Q: The target is a steroid delta-isomerase domain protein from Cytophagales.

Target sequence: MLNQSFFLLLGLLLLAGCNSTESNNNTPMTTNAAQVVQQQLDAYNKHDIDAFMALFSDDATLLSFPGDQVLAKGKAKVKEVYQKLFESSPKLHSELIHRSVIGNRVIDHERISGRLGNDVVELAVVYEVTKGKISRCMVIK

Starting minibinder: QSIRDRYSDESIRQARVLLRAMARGDDGDDDDDDDDDEKKIKAVAYLLFPDPEEMMRVVRAVRREEQ

The two are predicted to dock like this:
């Protein structure tokens, strides 16, 4: 019974149960920033443009950092960019390396393969989620 | 000087694939000038390449040669 240190591990298990891998439940009704962004990544990796765009707000803006360059403004322009991305790169895949969540912002470190050649690129993306939709998507290189 | 002297065959191939994907854009929006098309290409290049500015240089060179 000195394995009550295991109840401390069970406490860690509870934390791990809350934070265990992205394979945790697809809990349907509580939409938070990380869940929205995970659904976006899942749609991205299926190249499902309709499911992907459903997670963006009508006023969504795609940006680069530094310099705050607007790459696409509005849901229609964002769709054009990602539709062309999926069409040009049929093997495109983004592996999530690390995710940080700060309020309504999600910072994903991604490793992307299957680009128009074969090179792997790493980047970070900052997502801002407003009312359950991605309103800003900032690509950091 | 030929574009092939300045850029690798792979980079030229990638730029052509990108240009063809963008050219299929009967995207329905007011695509009334080439500057808007270049902005779309740049956005895709930012998402795909470690050096998007270099890719844009290749894209511009390929486009110029193929005019």
């Amino acid at each position: 019974m000195l394995n009550q240190s295991f109840f401390l591990l069970l406490g860690l298990l509870l934390l791990a149960g809350c934070n265990s891998t992205e394979s945790n439940n697809n809990t349907p009704m509580t939409t938070n920033a990380a869940q929205v962004v995970q659904q976006q990544l899942d749609a991205y990796n299926k190249h499902d443009i309709d499911a992907f765009m459903a997670l963006f707000s009508d006023d969504a803006t795609l940006l680069s950092f530094p310099g705050d360059q607007v790459l696409a403004k509005g849901k229609a322009k964002v769709k054009e960019v990602y539709q062309k991305l999926f069409e040009s790169s049929p093997k495109l895949h983004s592996e999530l390396i690390h995710r940080s969540v700060i309020g309504n912002r999600v910072i994903d470190h991604e490793r992307i393969s299957g680009r128009l050649g074969n090179d792997v690129v790493e980047l970070a993306v900052v997502y801002e989620v407003t009312k359950g939709k991605i309103s800003r998507c900032m690509v950091i290189k | 000087q030929s574009i092939r002297d300045r850029y690798s065959d792979e980079s030229i191939r990638q730029a052509r694939v990108l240009l063809r994907a963008m050219a299929r854009g009967d995207d329905g929006d007011d695509d009334d000038d080439d500057d808007d098309d270049e902005k779309k290409i740049k956005a895709v290049a930012y998402l795909l390449f470690p050096d998007p500015e270099e890719m844009m240089r290749v894209v511009r060179a390929v486009r110029r040669e193929e005019q």

A: All structures and outcomes here are computed, not measured, with each substitution judged from a predicted interface.

Q: What does L47M do? Binder Leu47, in helix 2, rests against target Tyr82 and Leu85.

A: Predicted affinity is about the same, so the starting design remains the incumbent. Methionine keeps both contacts and reaches target Val139, while binder Leu18 loses target Leu116. Either hydrophobic side chain seems to suit this patch.

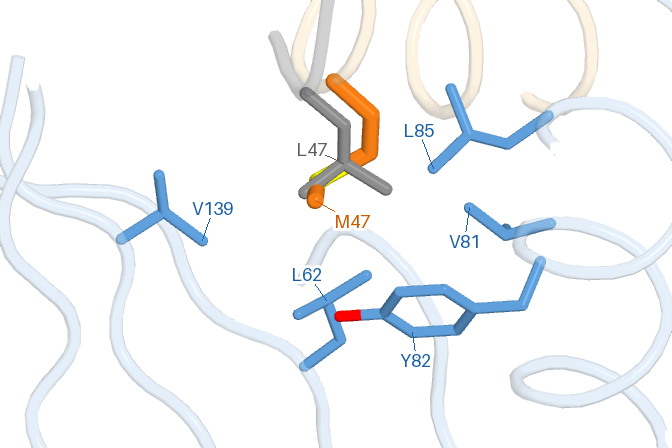
L47M beside target Leu62, Val81, Tyr82, Leu85 and Val139, with the old side chain gray, the new one orange and target residues blue. Dashes in these pictures mark polar contacts in a single prediction; the text counts only contacts that most of the models share.

Q: And E10D+K40R? Glu10 in binder helix 1 grazes target Gly117, and Lys40 in helix 2 forms a salt bridge with target Glu80.

A: The modelled interaction is essentially unchanged, and the incumbent stays. Asp10 has no steady partner. Arg40 keeps the bridge but lies near target Lys77, whose like charge may offset any benefit.

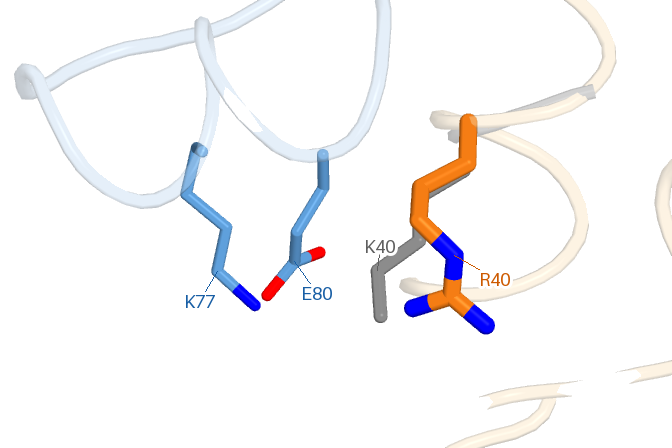
K40R with target Lys77 and Glu80.

Q: What about K40L, which gives up that bridge to target Glu80?

A: Predicted affinity rises, and this variant becomes the incumbent. Leu40 lies against target Glu80, Val81 and Lys84. Covering valine and the carbon stems of the charged residues is probably worth more than an exposed ion pair, even though binder Asp36 also loses its bridge to target Lys77.

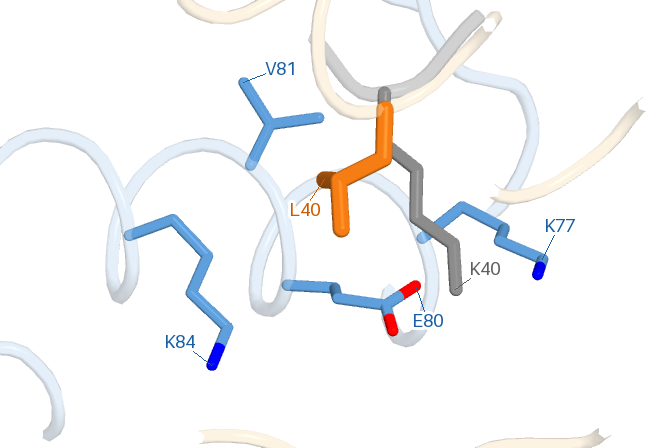
K40L with target Lys77, Glu80, Val81 and Lys84.

Q: How does A21V+L48A fare? Ala21 in binder helix 1 touches target Ser88 and hydrogen-bonds through its backbone to target Lys84. Leu48 in helix 2 contacts target Leu85, Arg115 and Leu116.

A: The pair is predicted to stabilize the complex and is carried forward. Val21 adds packing against target Lys84 and Glu87. Ala48 trades leucine's contacts for a hydrogen bond between its backbone and that of target Gly117. A smaller side chain may let that loop approach, but neither substitution can be credited alone.

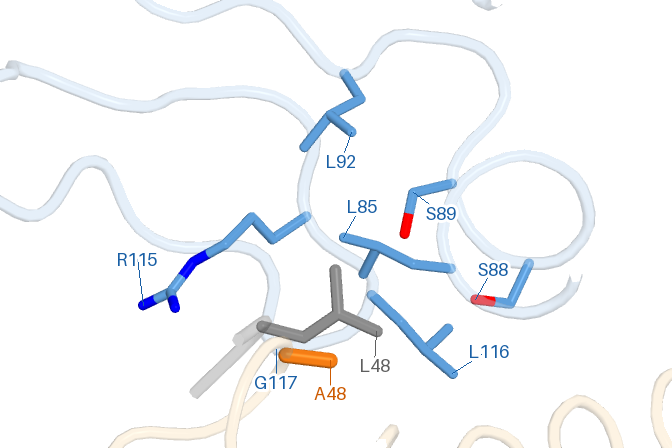
L48A with target Leu85, Ser88, Arg115, Leu116 and Gly117.

Q: What happens with A43V+P52R? Binder Ala43, in helix 2, sits against target Leu71 and Val81, and Pro52 in helix 3 brushes target Lys141.

A: Predicted affinity is lower than the incumbent's. Val43 touches the same residues as alanine, and Arg52 only skims target Gln69. Crowding at 43 or the loss of proline's rigidity could be responsible, but the contacts don't settle it.

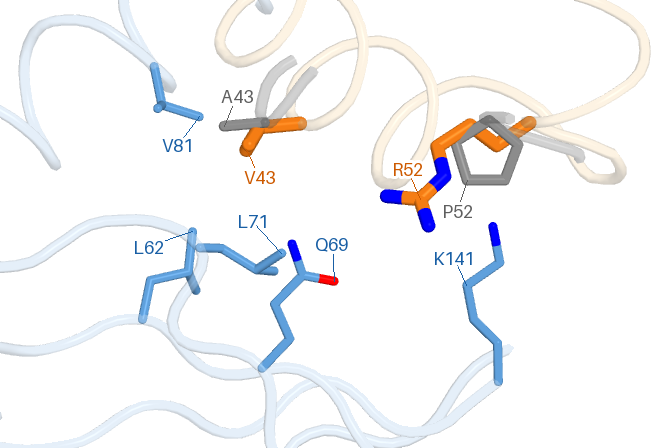
A43V+P52R with target Leu62, Gln69, Leu71, Val81 and Lys141.

Q: And A43P, at that same contact with target Leu71 and Val81?

A: The modelled interaction gets much weaker. Pro43 retains both neighbours, but the binder shifts on the target. Proline lacks the amide hydrogen that helical bonding uses, so it probably distorts helix 2.

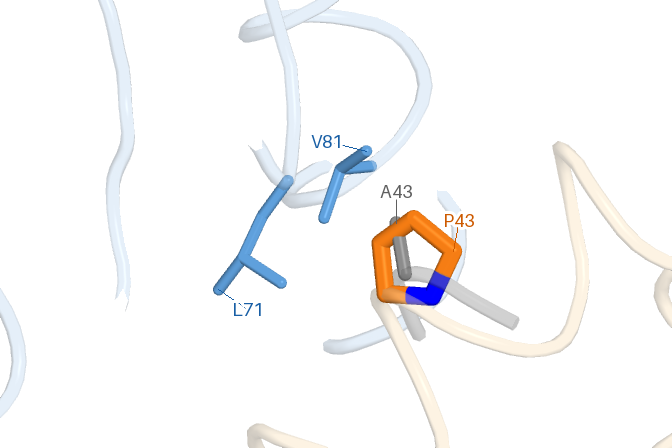
A43P with target Leu71 and Val81.

Q: What does V21I do? Binder Val21 nestles against target Lys84, Glu87 and Ser88.

A: Predicted affinity falls. Ile21 loses target Glu87, and the hydrogen bonds from binder Gln14 and Ala48 to the target loop disappear, although binder Pro50 gains packing against target Asp119 and Val121. The extra carbon may nudge the binder out of register.

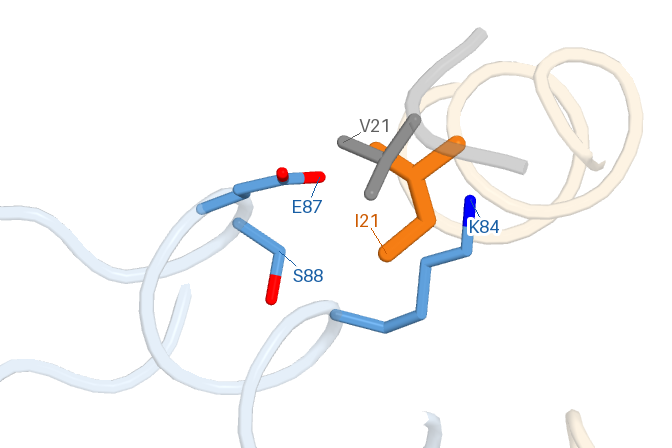
V21I with target Lys84, Glu87 and Ser88.

Q: How about L47D? Binder Leu47 lies against target Tyr82 and Leu85, with its backbone bonded to target Arg115.

A: It is predicted to impair binding severely, and no reliable bound arrangement emerges. Burying a carboxylate in a hydrophobic patch is probably costly, which fits the tolerance for methionine.

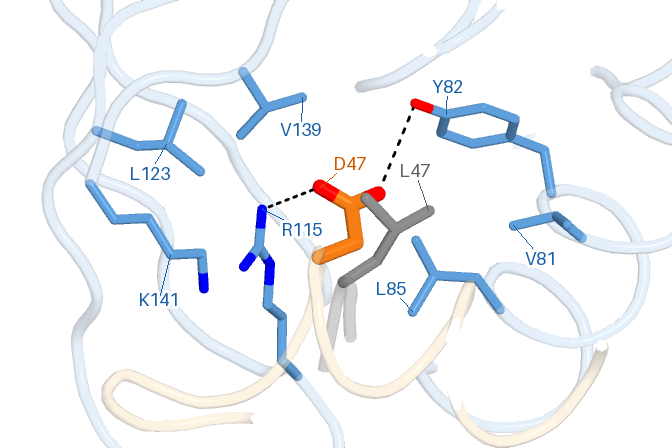
L47D with target Val81, Tyr82, Leu85, Arg115 and Val139.

Q: What of V17T+P50D? Val17 in binder helix 1 touches target Ser88 and Leu116, while Pro50, in the loop after helix 2, grazes target Lys141.

A: Predicted affinity is higher, making this the incumbent. Thr17 keeps only target Leu116. Asp50 forms a salt bridge with target Arg115, which plausibly outweighs repulsion from nearby target Asp119, though no variant separates the two substitutions.

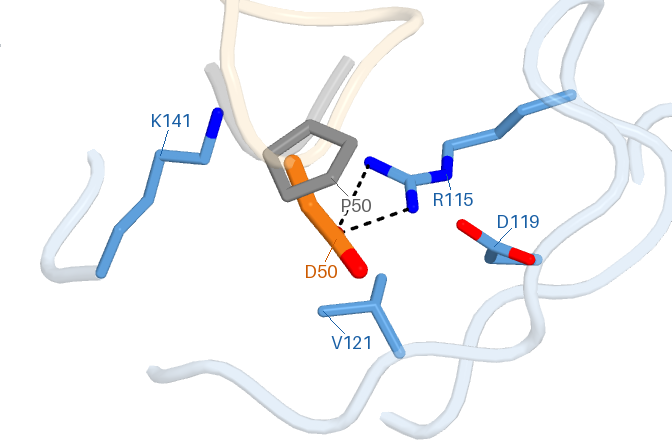
P50D with target Arg115, Asp119, Val121 and Lys141.

Q: And G25D+D35A? Gly25 in binder helix 1 just reaches target Lys84, and Asp35 in helix 2 has no lasting target contact.

A: Predicted affinity falls sharply, leaving the binder's placement uncertain. Position 25 may have little room, or Asp35 may support the binder's fold. The contacts establish neither.

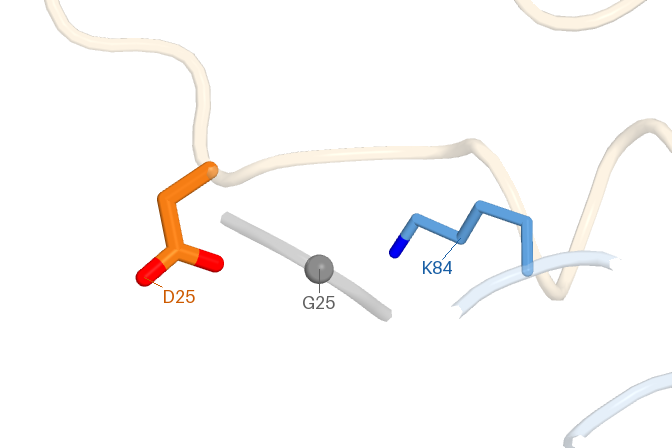
G25D near target Lys84, with the variant laid onto the incumbent's pose.

Q: What does D30G do? Asp30 sits in a binder loop without a steady target partner.

A: It is predicted to destabilize the complex greatly, with no dependable docking. Interface contacts don't explain this, though glycine might loosen the link between the helices.

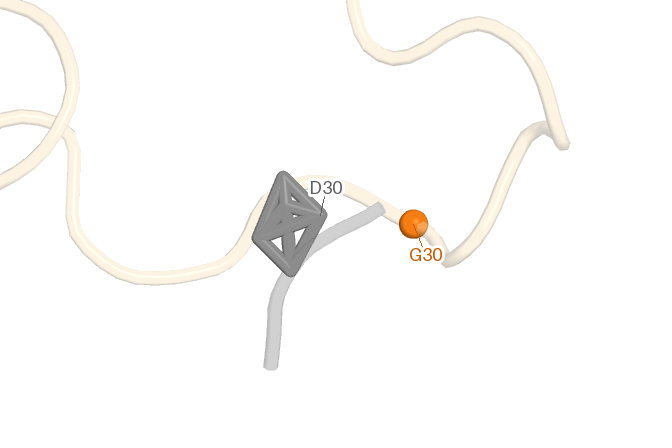
D30G overlaid on the incumbent's pose, with no target residue close enough to draw.

Q: How does L18F+D50S fare? Leu18 in binder helix 1 touches target Leu116, and binder Asp50 pairs with target Arg115.

A: The modelled interaction gets far weaker, and the binder has no clear position. Serine cannot make the salt bridge and phenylalanine may be too bulky, so either could be responsible.

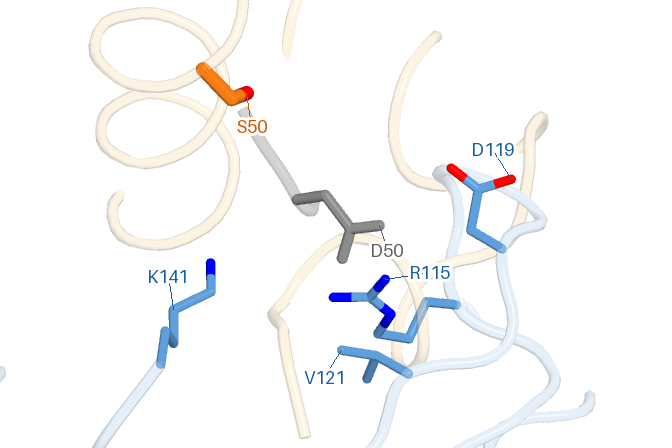
D50S overlaid on the incumbent's pose, with target Arg115, Asp119, Val121 and Lys141.

Q: And Q14E+L18F? Both positions in binder helix 1 contact target Leu116, and Gln14 also hydrogen-bonds to its backbone.

A: Predicted affinity is far lower, with no trustworthy bound structure. Glutamate lacks glutamine's hydrogen-bond donor, which could matter here. Phe18 is suspect because it recurs, but it never appears alone.

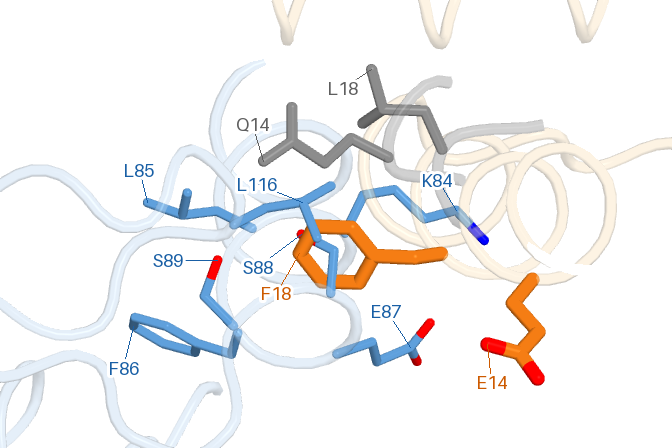
Q14E+L18F overlaid on the incumbent's pose, with target Lys84 through Ser89 and Leu116.

Q: What about V21Q+D50E? Binder Val21 meets target Lys84, Glu87 and Ser88, while binder Asp50 bridges to target Arg115.

A: This variant is predicted to impair binding greatly, and its contacts cannot be assigned. Glutamine may be too long or polar at 21. Glutamate keeps the charge at 50 but might misplace it.

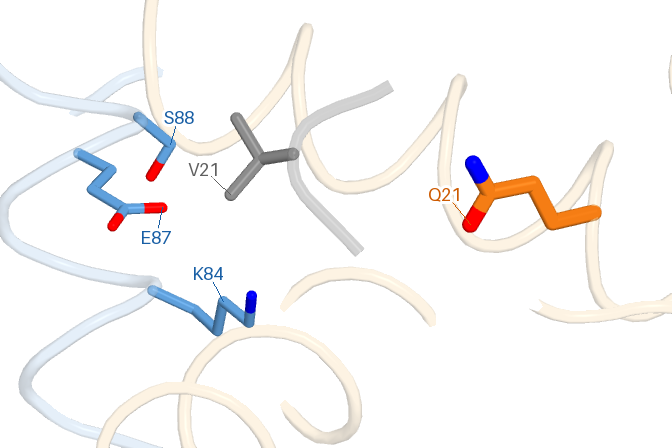
V21Q overlaid on the incumbent's pose, with target Lys84, Glu87 and Ser88.

Q: What happens with G25K+D50Q? Binder Gly25 brushes target Lys84, and binder Asp50 has its bridge to target Arg115.

A: Predicted affinity falls steeply, and the docking is unresolved. Lys25 could repel or crowd target Lys84, while Gln50 gives up the ion pair. Their effects cannot be separated.

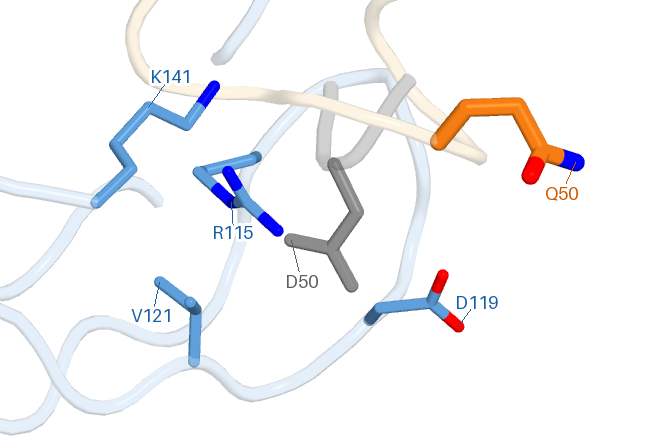
D50Q overlaid on the incumbent's pose, with target Arg115, Asp119, Val121 and Lys141.

Q: And A48V? The backbone of binder Ala48 bonds to that of target Gly117.

A: The modelled interaction gets much weaker, with no convincing placement. Valine branches right beside the backbone and may obstruct the target loop. Leucine is accommodated in earlier designs, so shape probably matters as well as size.

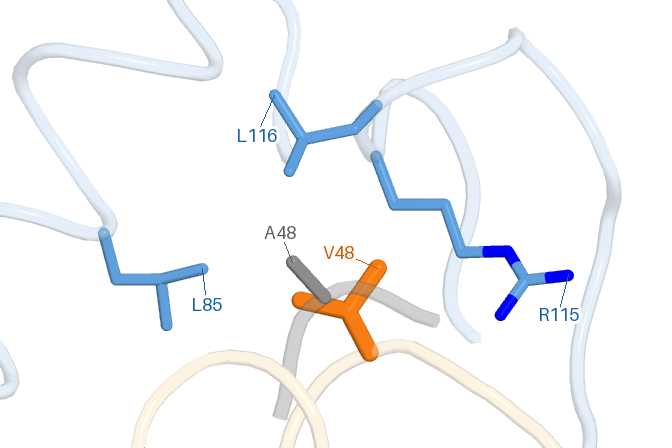
A48V with target Leu85, Arg115 and Leu116.

Q: Which design is best overall?

A: The incumbent carrying V17T+A21V+K40L+L48A+P50D. Its predicted affinity is far higher than the starting design's, and its interface is modelled with confidence.

Final sequence: QSIRDRYSDESIRQARTLLRVMARGDDGDDDDDDDDDEKLIKAVAYLAFDDPEEMMRVVRAVRREEQ

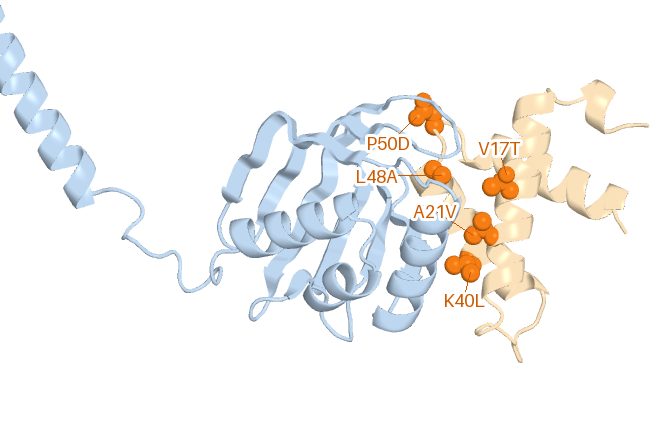
The final complex, with the target pale blue, the binder pale orange and side chains that differ from the start as orange spheres.

Q: What does this target want from a binder?

A: The predictions favor a hydrophobic face on binder helix 2. Leu40, the only gain traced to a single substitution, covers target Glu80 and Val81. Small Ala43 fits against target Leu71 and Val81, and leucine or methionine at 47 meets target Tyr82 and Leu85. Binder Val44, Tyr46 and Phe49 add packing, though no variant probes them.

Along binder helix 1, the favored design has Gln14, Thr17 and Leu18 around target Leu116, and compact Val21 against target Lys84, Glu87 and Ser88. Binder Ala48 bonds to the backbone of target Gly117, and binder Asp50 pairs with target Arg115. The gains involving 17, 21, 48 and 50 all come from paired substitutions.

The predictions disfavor aspartate at binder position 47, proline at 43, valine at 48, isoleucine at 21 and glycine at 30, even though that loop position has no steady target contact. With less certainty, since the substitutions come in pairs, they also argue against phenylalanine at 18, charge at 14 or 25, and replacing Asp50.